Reading mutations in an antibody against Csx3

The target is the bacterial CRISPR-associated protein Csx3: MNSYKVTLGQEEDGSSLLKLAFGEPASNGEIVVDAVTAIHALDLKGGRLIRINGPASLPVAVAISHEVGHKYGVVAVWDPKIGKYVVAISHDPDLRIGDLID

The starting binder is an antibody Fv with a heavy and a light chain: VH: QVQLQESGPGLVKPSETLSLTCTVSGGSISSSRYYWGWIRQPPGKGLEWIGSIYHNGNTSYNPSLKSRVTISVDTSKNQFSLKMNSMTAADTAVYYCARQEWVRDERRGRVWYTVFQYWGQGTLVTVSS VL: QSALTQPPSVSGAPGQRVAISCTGSSANSGRISSVHWYQQLPRTAPKLLIYGGDQRPSGVPDRFSGSQSGTSASLVITGLQPEDEADYFCQSTDSFLSMLVFGTGTKVTVL

The two are predicted to dock like this:
């Protein structure tokens, strides 16, 4: 994975944290392929909530969301202007799309 | 109403492993709505979060303790457990289990927080030779 | 070490007002989220008192109030009662360290 890094961490509430970072310079098409490959290598187990934080182009964000959206009840993405995660995908009865979490 | 109860030894020798179990009654540990946490409090001191677990086995740990802590869940017994290796006198504390849940901001409407709403009574663990 | 600093103790006479501060350290000031408060009566488990900086759960008297601005939070008890004598802990998250942090704790003494 030379052009894009995806690592799995934890958050304080037991949820998963997907950390995103650029690697070596590459075309956006190559970056998307590397992002998907990196996610597959993580072998994500699923759960109630995954948080996503890090720089991503729209194509990368869409590809990542597609890969995780079926494995987690909630996908929340960091918004640095708000200083909170915004729920972008939800299958959860409580947390809804647009809700904010820490 | 949900109740949590810690069980395990009250005395552990230095360098040995602490093993505690939290038994949940009046509710299901398999609920998709909750996380389950361990928090400790040295005598006369403050609270320290050890870690939390979701019913599918996903865990999060305090980074300062992560190398020697394992939290696990047994859904068939409605229990979750703490193992802590290499105990020292500094680990003498009351150990609490607690249910971690999402609560909604009643005024702002679209903001949620995680809190520890229900706690066990705590169990004192003393590390002494 | 705790990233959230509280005064070790505060005191007041019955009926008085006391305030307890909770301040994030400058080393961790970039990412302290919403602050919650727990009351711990002697020899009991903590009880949630305030969440989200200023929200009272059902059953908590309105003499307890909270506020937060950035990395600083405050718990205020008005009309202080003898039963309010307890330890009070703030709690937040440190997203940089990916952990839950509790404050150092404040003992409230009713004179």

Residues are numbered sequentially along each chain, not by an antibody scheme. The site spans target Q10 to G14, the region around R48, and K84 together with P93 to D102. All structures and outcomes here come from computer prediction, so real binding may differ. Each round makes a mutation in the running best and is judged against it.

What happens with light L100Y? It ranks far lower. The leucine, in CDR-L3, lies against target E12, and with tyrosine the model cannot place the antibody reliably. A plausible inference is that the larger, rigid ring does not fit here.

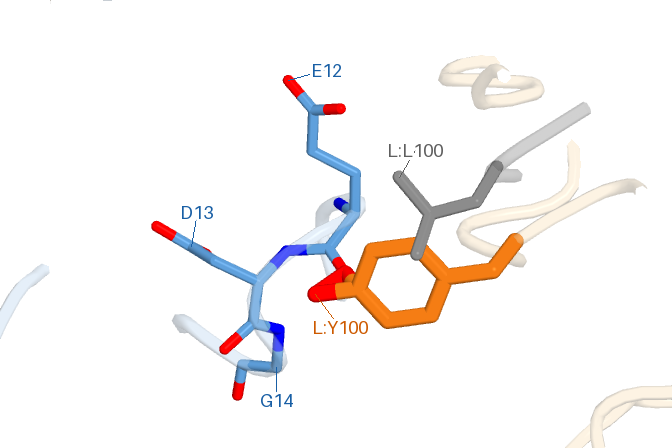
Light L100Y near target E12, D13 and G14, with the old side chain gray, the new one orange and target residues blue. Each close-up shows one of several predicted models, with close polar atoms joined by dashes; some don't hold up in repeat predictions, and the text doesn't count them.

What about heavy R33E? This is predicted to be severely damaging. The CDR-H1 arginine forms a salt bridge with target D94 and a backbone hydrogen bond to target R48. Glutamate leaves the pose uncertain, probably because it turns attraction to D94 into repulsion.

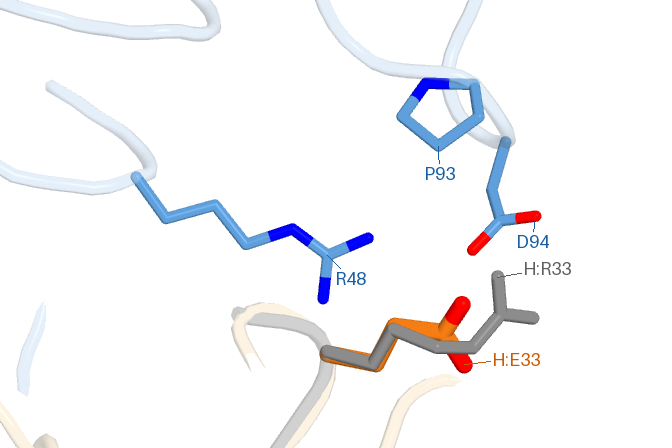
Heavy R33E laid onto the earlier pose, with target R48, P93 and D94.

How does heavy Y61Q fare? It ranks about level. The CDR-H2 tyrosine only grazes target Q10. The glutamine's backbone hydrogen-bonds to that residue, and heavy Y35 gains contact with target R48, but these additions bring no clear advantage. The starting design stays.

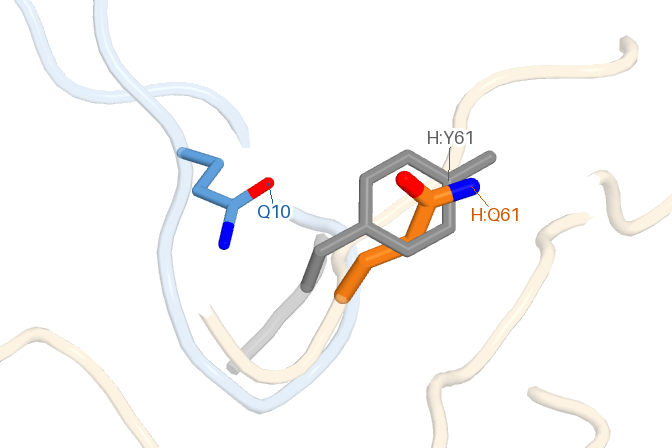
Heavy Y61Q beside target Q10.

And heavy Y54R? It is predicted to destabilize the complex greatly. This CDR-H2 tyrosine rests on target G47 and R48, whereas the arginine variant has no dependable pose. An aromatic ring is a good neighbor for an arginine, and a second positive charge likely repels it.

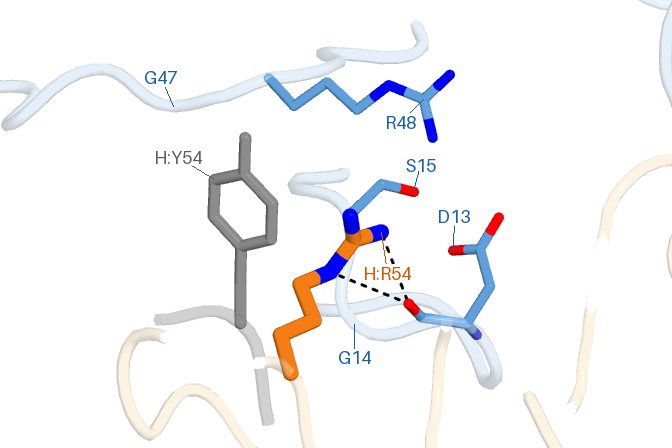
Heavy Y54R with target D13, G14, S15, G47 and R48.

Where does light M99N land? Far below the running best. The CDR-L3 methionine just brushes target E12, yet with asparagine the placement becomes unreliable. So little contact does not explain the loss; perhaps methionine supports the shape of its loop.

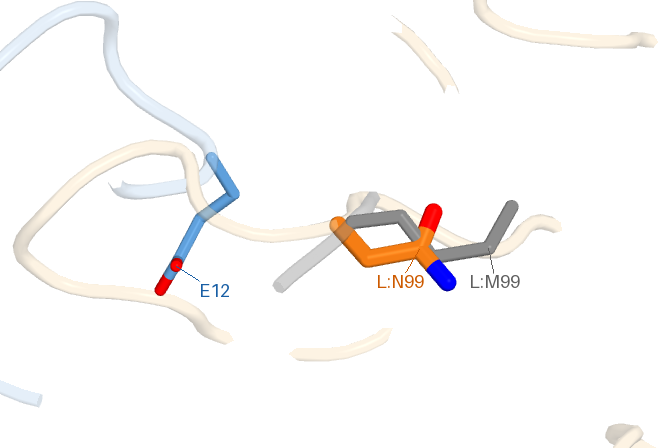
Light M99N laid onto the earlier pose, beside target E12.

What does heavy W112L do? It is predicted to stabilize the complex greatly, and becomes the running best. The CDR-H3 tryptophan lies across target D94, L95 and D99, hydrogen-bonds to D99, and pairs backbone to backbone with target L100. Leucine keeps that pairing and the packing on L95 and D99, but gives up D94 and the hydrogen bond to D99.

Meanwhile heavy R104 gains a salt bridge with target D99 and a hydrogen bond to the D94 backbone, despite nearing the positive target R96. The smaller side chain may make room for this arginine, which would seem to outweigh the contacts lost by heavy Y35, Y54 and N56 with target G14, G47 and G46, respectively.

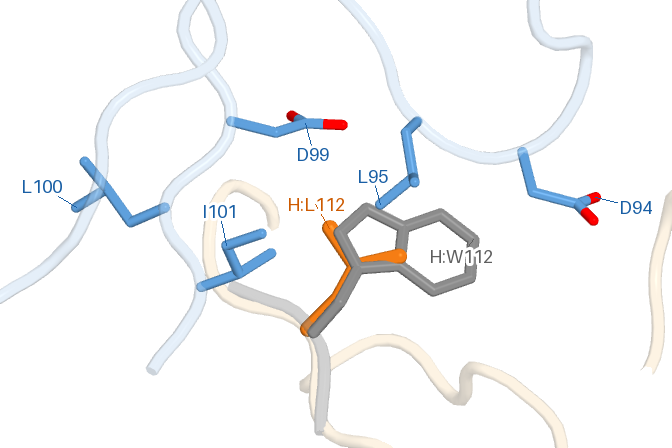
Heavy W112L among target D94, L95, D99, L100 and I101.

What follows from heavy R110S? It is expected to hurt badly. The CDR-H3 arginine pairs its backbone with target L100. Serine pairs with target D102 instead, hydrogen-bonds to target K84 and touches I101, and the pose shifts. Heavy CDR-H1 finds new partners in target H91 and D92, while heavy Y35 and W49 lose target D13 and E12. The new contacts apparently cannot make up for the displaced interface.

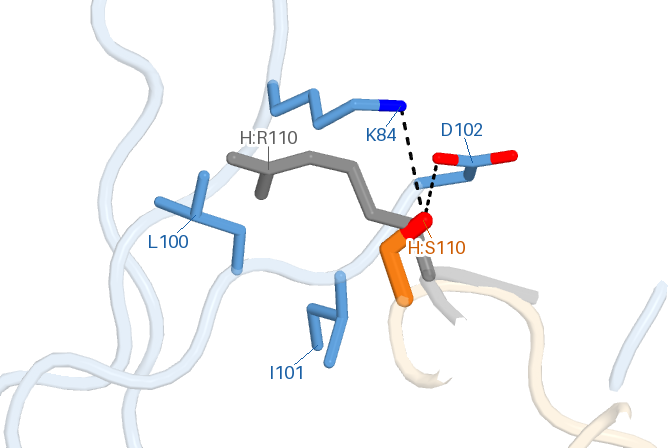
Heavy R110S with target K84, L100, I101 and D102, the old binder laid onto the new pose.

How about light S33G? It is predicted to be tolerated, with no real change. The CDR-L1 serine touches target D102 and glycine makes no lasting contact, so this touch seems dispensable. The running best is unchanged.

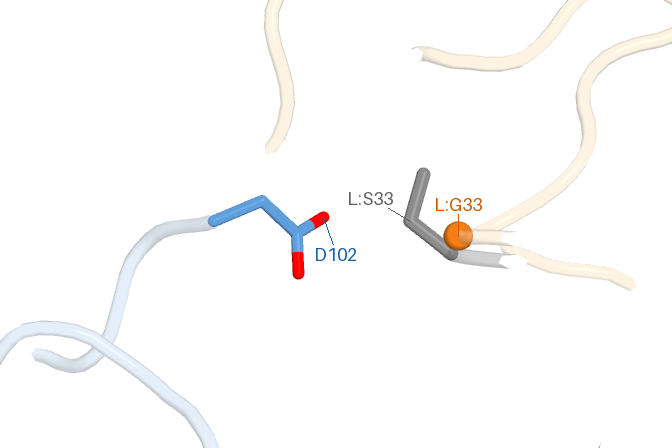
Light S33G beside target D102.

What do we get from heavy R33K? It ranks lower. Lysine keeps the backbone bond to target R48 and still touches target D94, but the salt bridge goes, as does a hydrogen bond from light S98 to the target Q10 backbone. Taken with R33E, this suggests that charge matters but is not enough: arginine's longer reach and forked tip seem to suit D94.

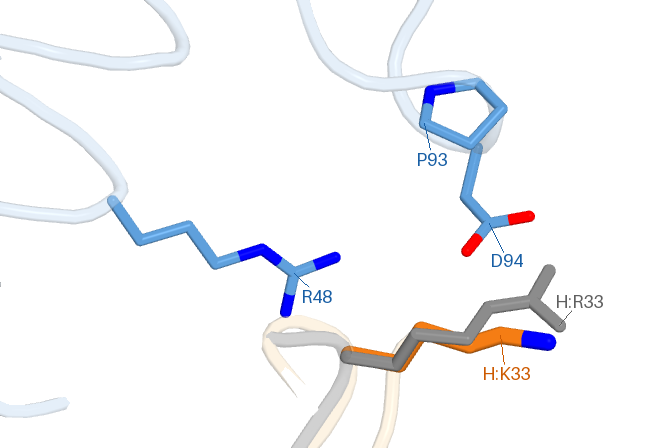
Heavy R33K with target R48, P93 and D94.

How does heavy Y54L compare? It is predicted to be damaging. Tyrosine sits firmly against target R48, which leucine hardly reaches. With arginine also ranking lower here, the position appears to favor a broad, uncharged ring over mere hydrophobicity.

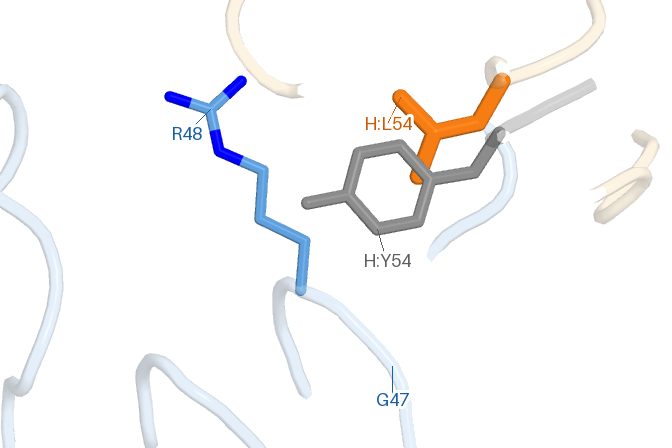
Heavy Y54L next to target G47 and R48.

What comes of heavy T114L? It is predicted to be advantageous and is carried forward with W112L. The CDR-H3 threonine has no consistent contact with the target, while leucine packs against target D13. Its extra length probably fills a gap, since even an acidic residue has carbon atoms to pack against.

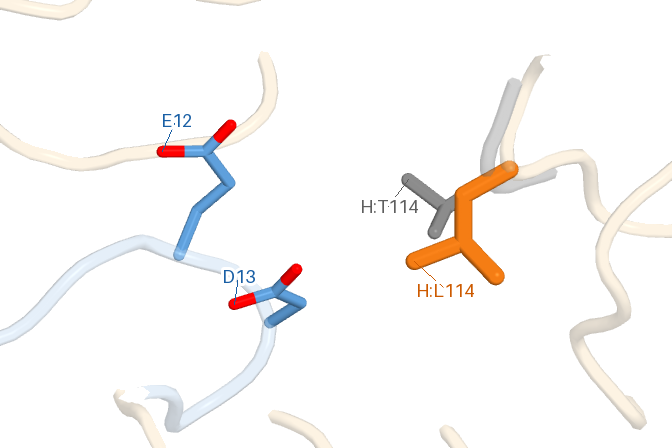
Heavy T114L near target E12 and D13.

And light S34H? This is expected to hurt. The CDR-L1 serine hydrogen-bonds to target D102, whereas histidine only skims target K84 and D102. A small hydroxyl seems better placed for this bond than a bulky ring.

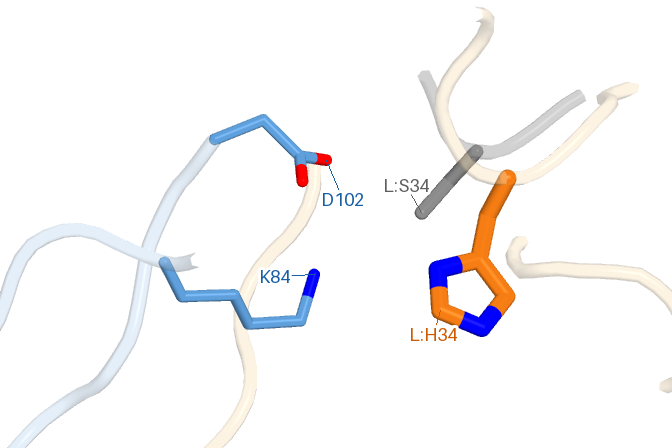
Light S34H with target K84 and D102.

What is the effect of heavy R110K? The ranking barely moves, and arginine stays. Lysine loses a hydrogen bond that arginine now makes to the target G98 backbone, but preserves the pairing with target L100. Set beside serine, this suggests that a long, positive side chain helps hold the loop in register, and that the G98 bond is optional.

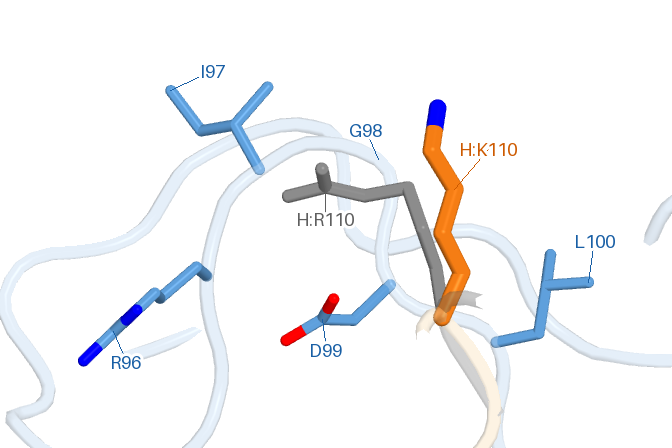
Heavy R110K along target R96 to L100.

How does heavy S32Y turn out? It ranks lower. Both residues at this CDR-H1 position make a backbone hydrogen bond to target R48. Tyrosine adds packing on target D92, P93 and D94, but heavy R33 loses its contact with P93. The ring may be crowding its neighbor, so touching more of the target need not help.

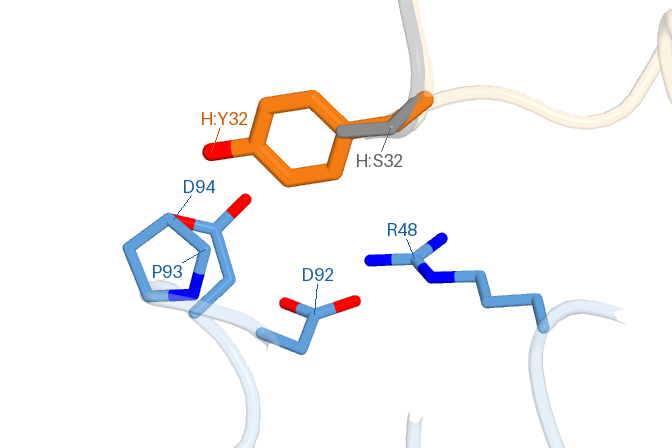
Heavy S32Y with target R48, D92, P93 and D94.

What about heavy Q100R? It is predicted to stabilize the complex and joins the running best. The CDR-H3 glutamine, which touched target D13 at the start, has no persistent contact by this round. Arginine forms a salt bridge with target E12, the likely source of the gain. Elsewhere, heavy W102 picks up target D94 and light S33 lets go of target D102.

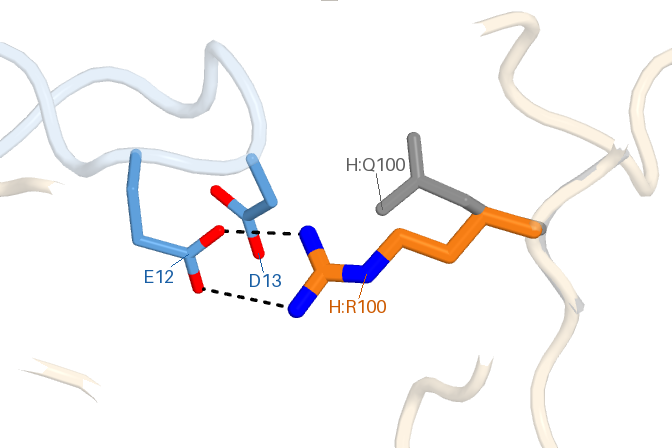
Heavy Q100R near target E12 and D13.

And heavy R100K? It ranks about the same, so arginine is kept. Lysine also forms the salt bridge with target E12, while light S33 regains target D102 and light L100 loses E12. Here, unlike at heavy position 33, either positive side chain seems to serve.

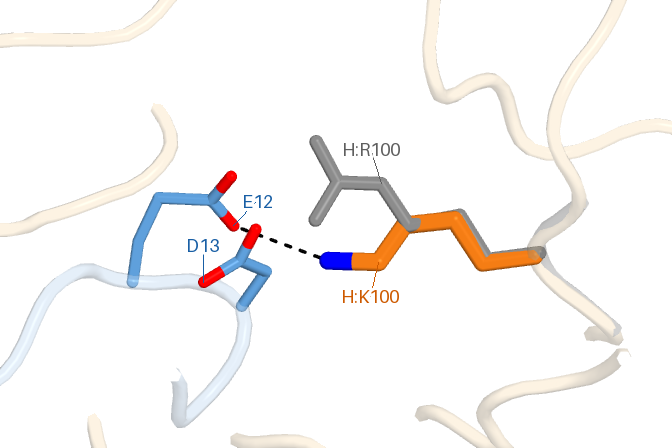
Heavy R100K near target E12 and D13.

The best design overall carries heavy Q100R/W112L/T114L. It ranks far higher than the start, and its interface is modelled with confidence: VH: QVQLQESGPGLVKPSETLSLTCTVSGGSISSSRYYWGWIRQPPGKGLEWIGSIYHNGNTSYNPSLKSRVTISVDTSKNQFSLKMNSMTAADTAVYYCARREWVRDERRGRVLYLVFQYWGQGTLVTVSS VL: QSALTQPPSVSGAPGQRVAISCTGSSANSGRISSVHWYQQLPRTAPKLLIYGGDQRPSGVPDRFSGSQSGTSASLVITGLQPEDEADYFCQSTDSFLSMLVFGTGTKVTVL

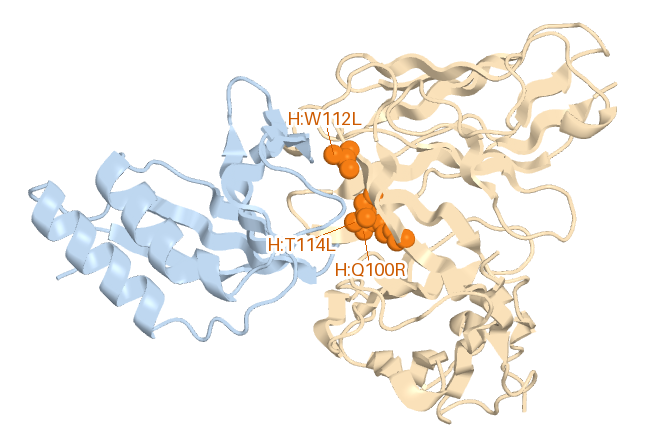
The whole final complex, with the target pale blue, the binder pale orange and the side chains that differ from the start as orange spheres.

So what does Csx3 want from a binder? The predictions favor positive side chains facing its acidic residues: arginine at heavy 33 for target D94, arginine or lysine at heavy 100 for target E12, and room for heavy R104 to reach target D99. They favor a CDR-H3 backbone paired with target L100, with arginine or lysine at heavy 110 and leucine rather than tryptophan at heavy 112. Packing is best supplied by leucine at heavy 114 against target D13 and tyrosine at heavy 54 against target R48, while serine at light 34 suits target D102.

The predictions weigh against like charges facing target D94 or R48, serine at heavy 110, asparagine in place of light M99, and bulky rings at heavy 32, light 34 and light 100. Heavy 61 and light 33 appear more forgiving.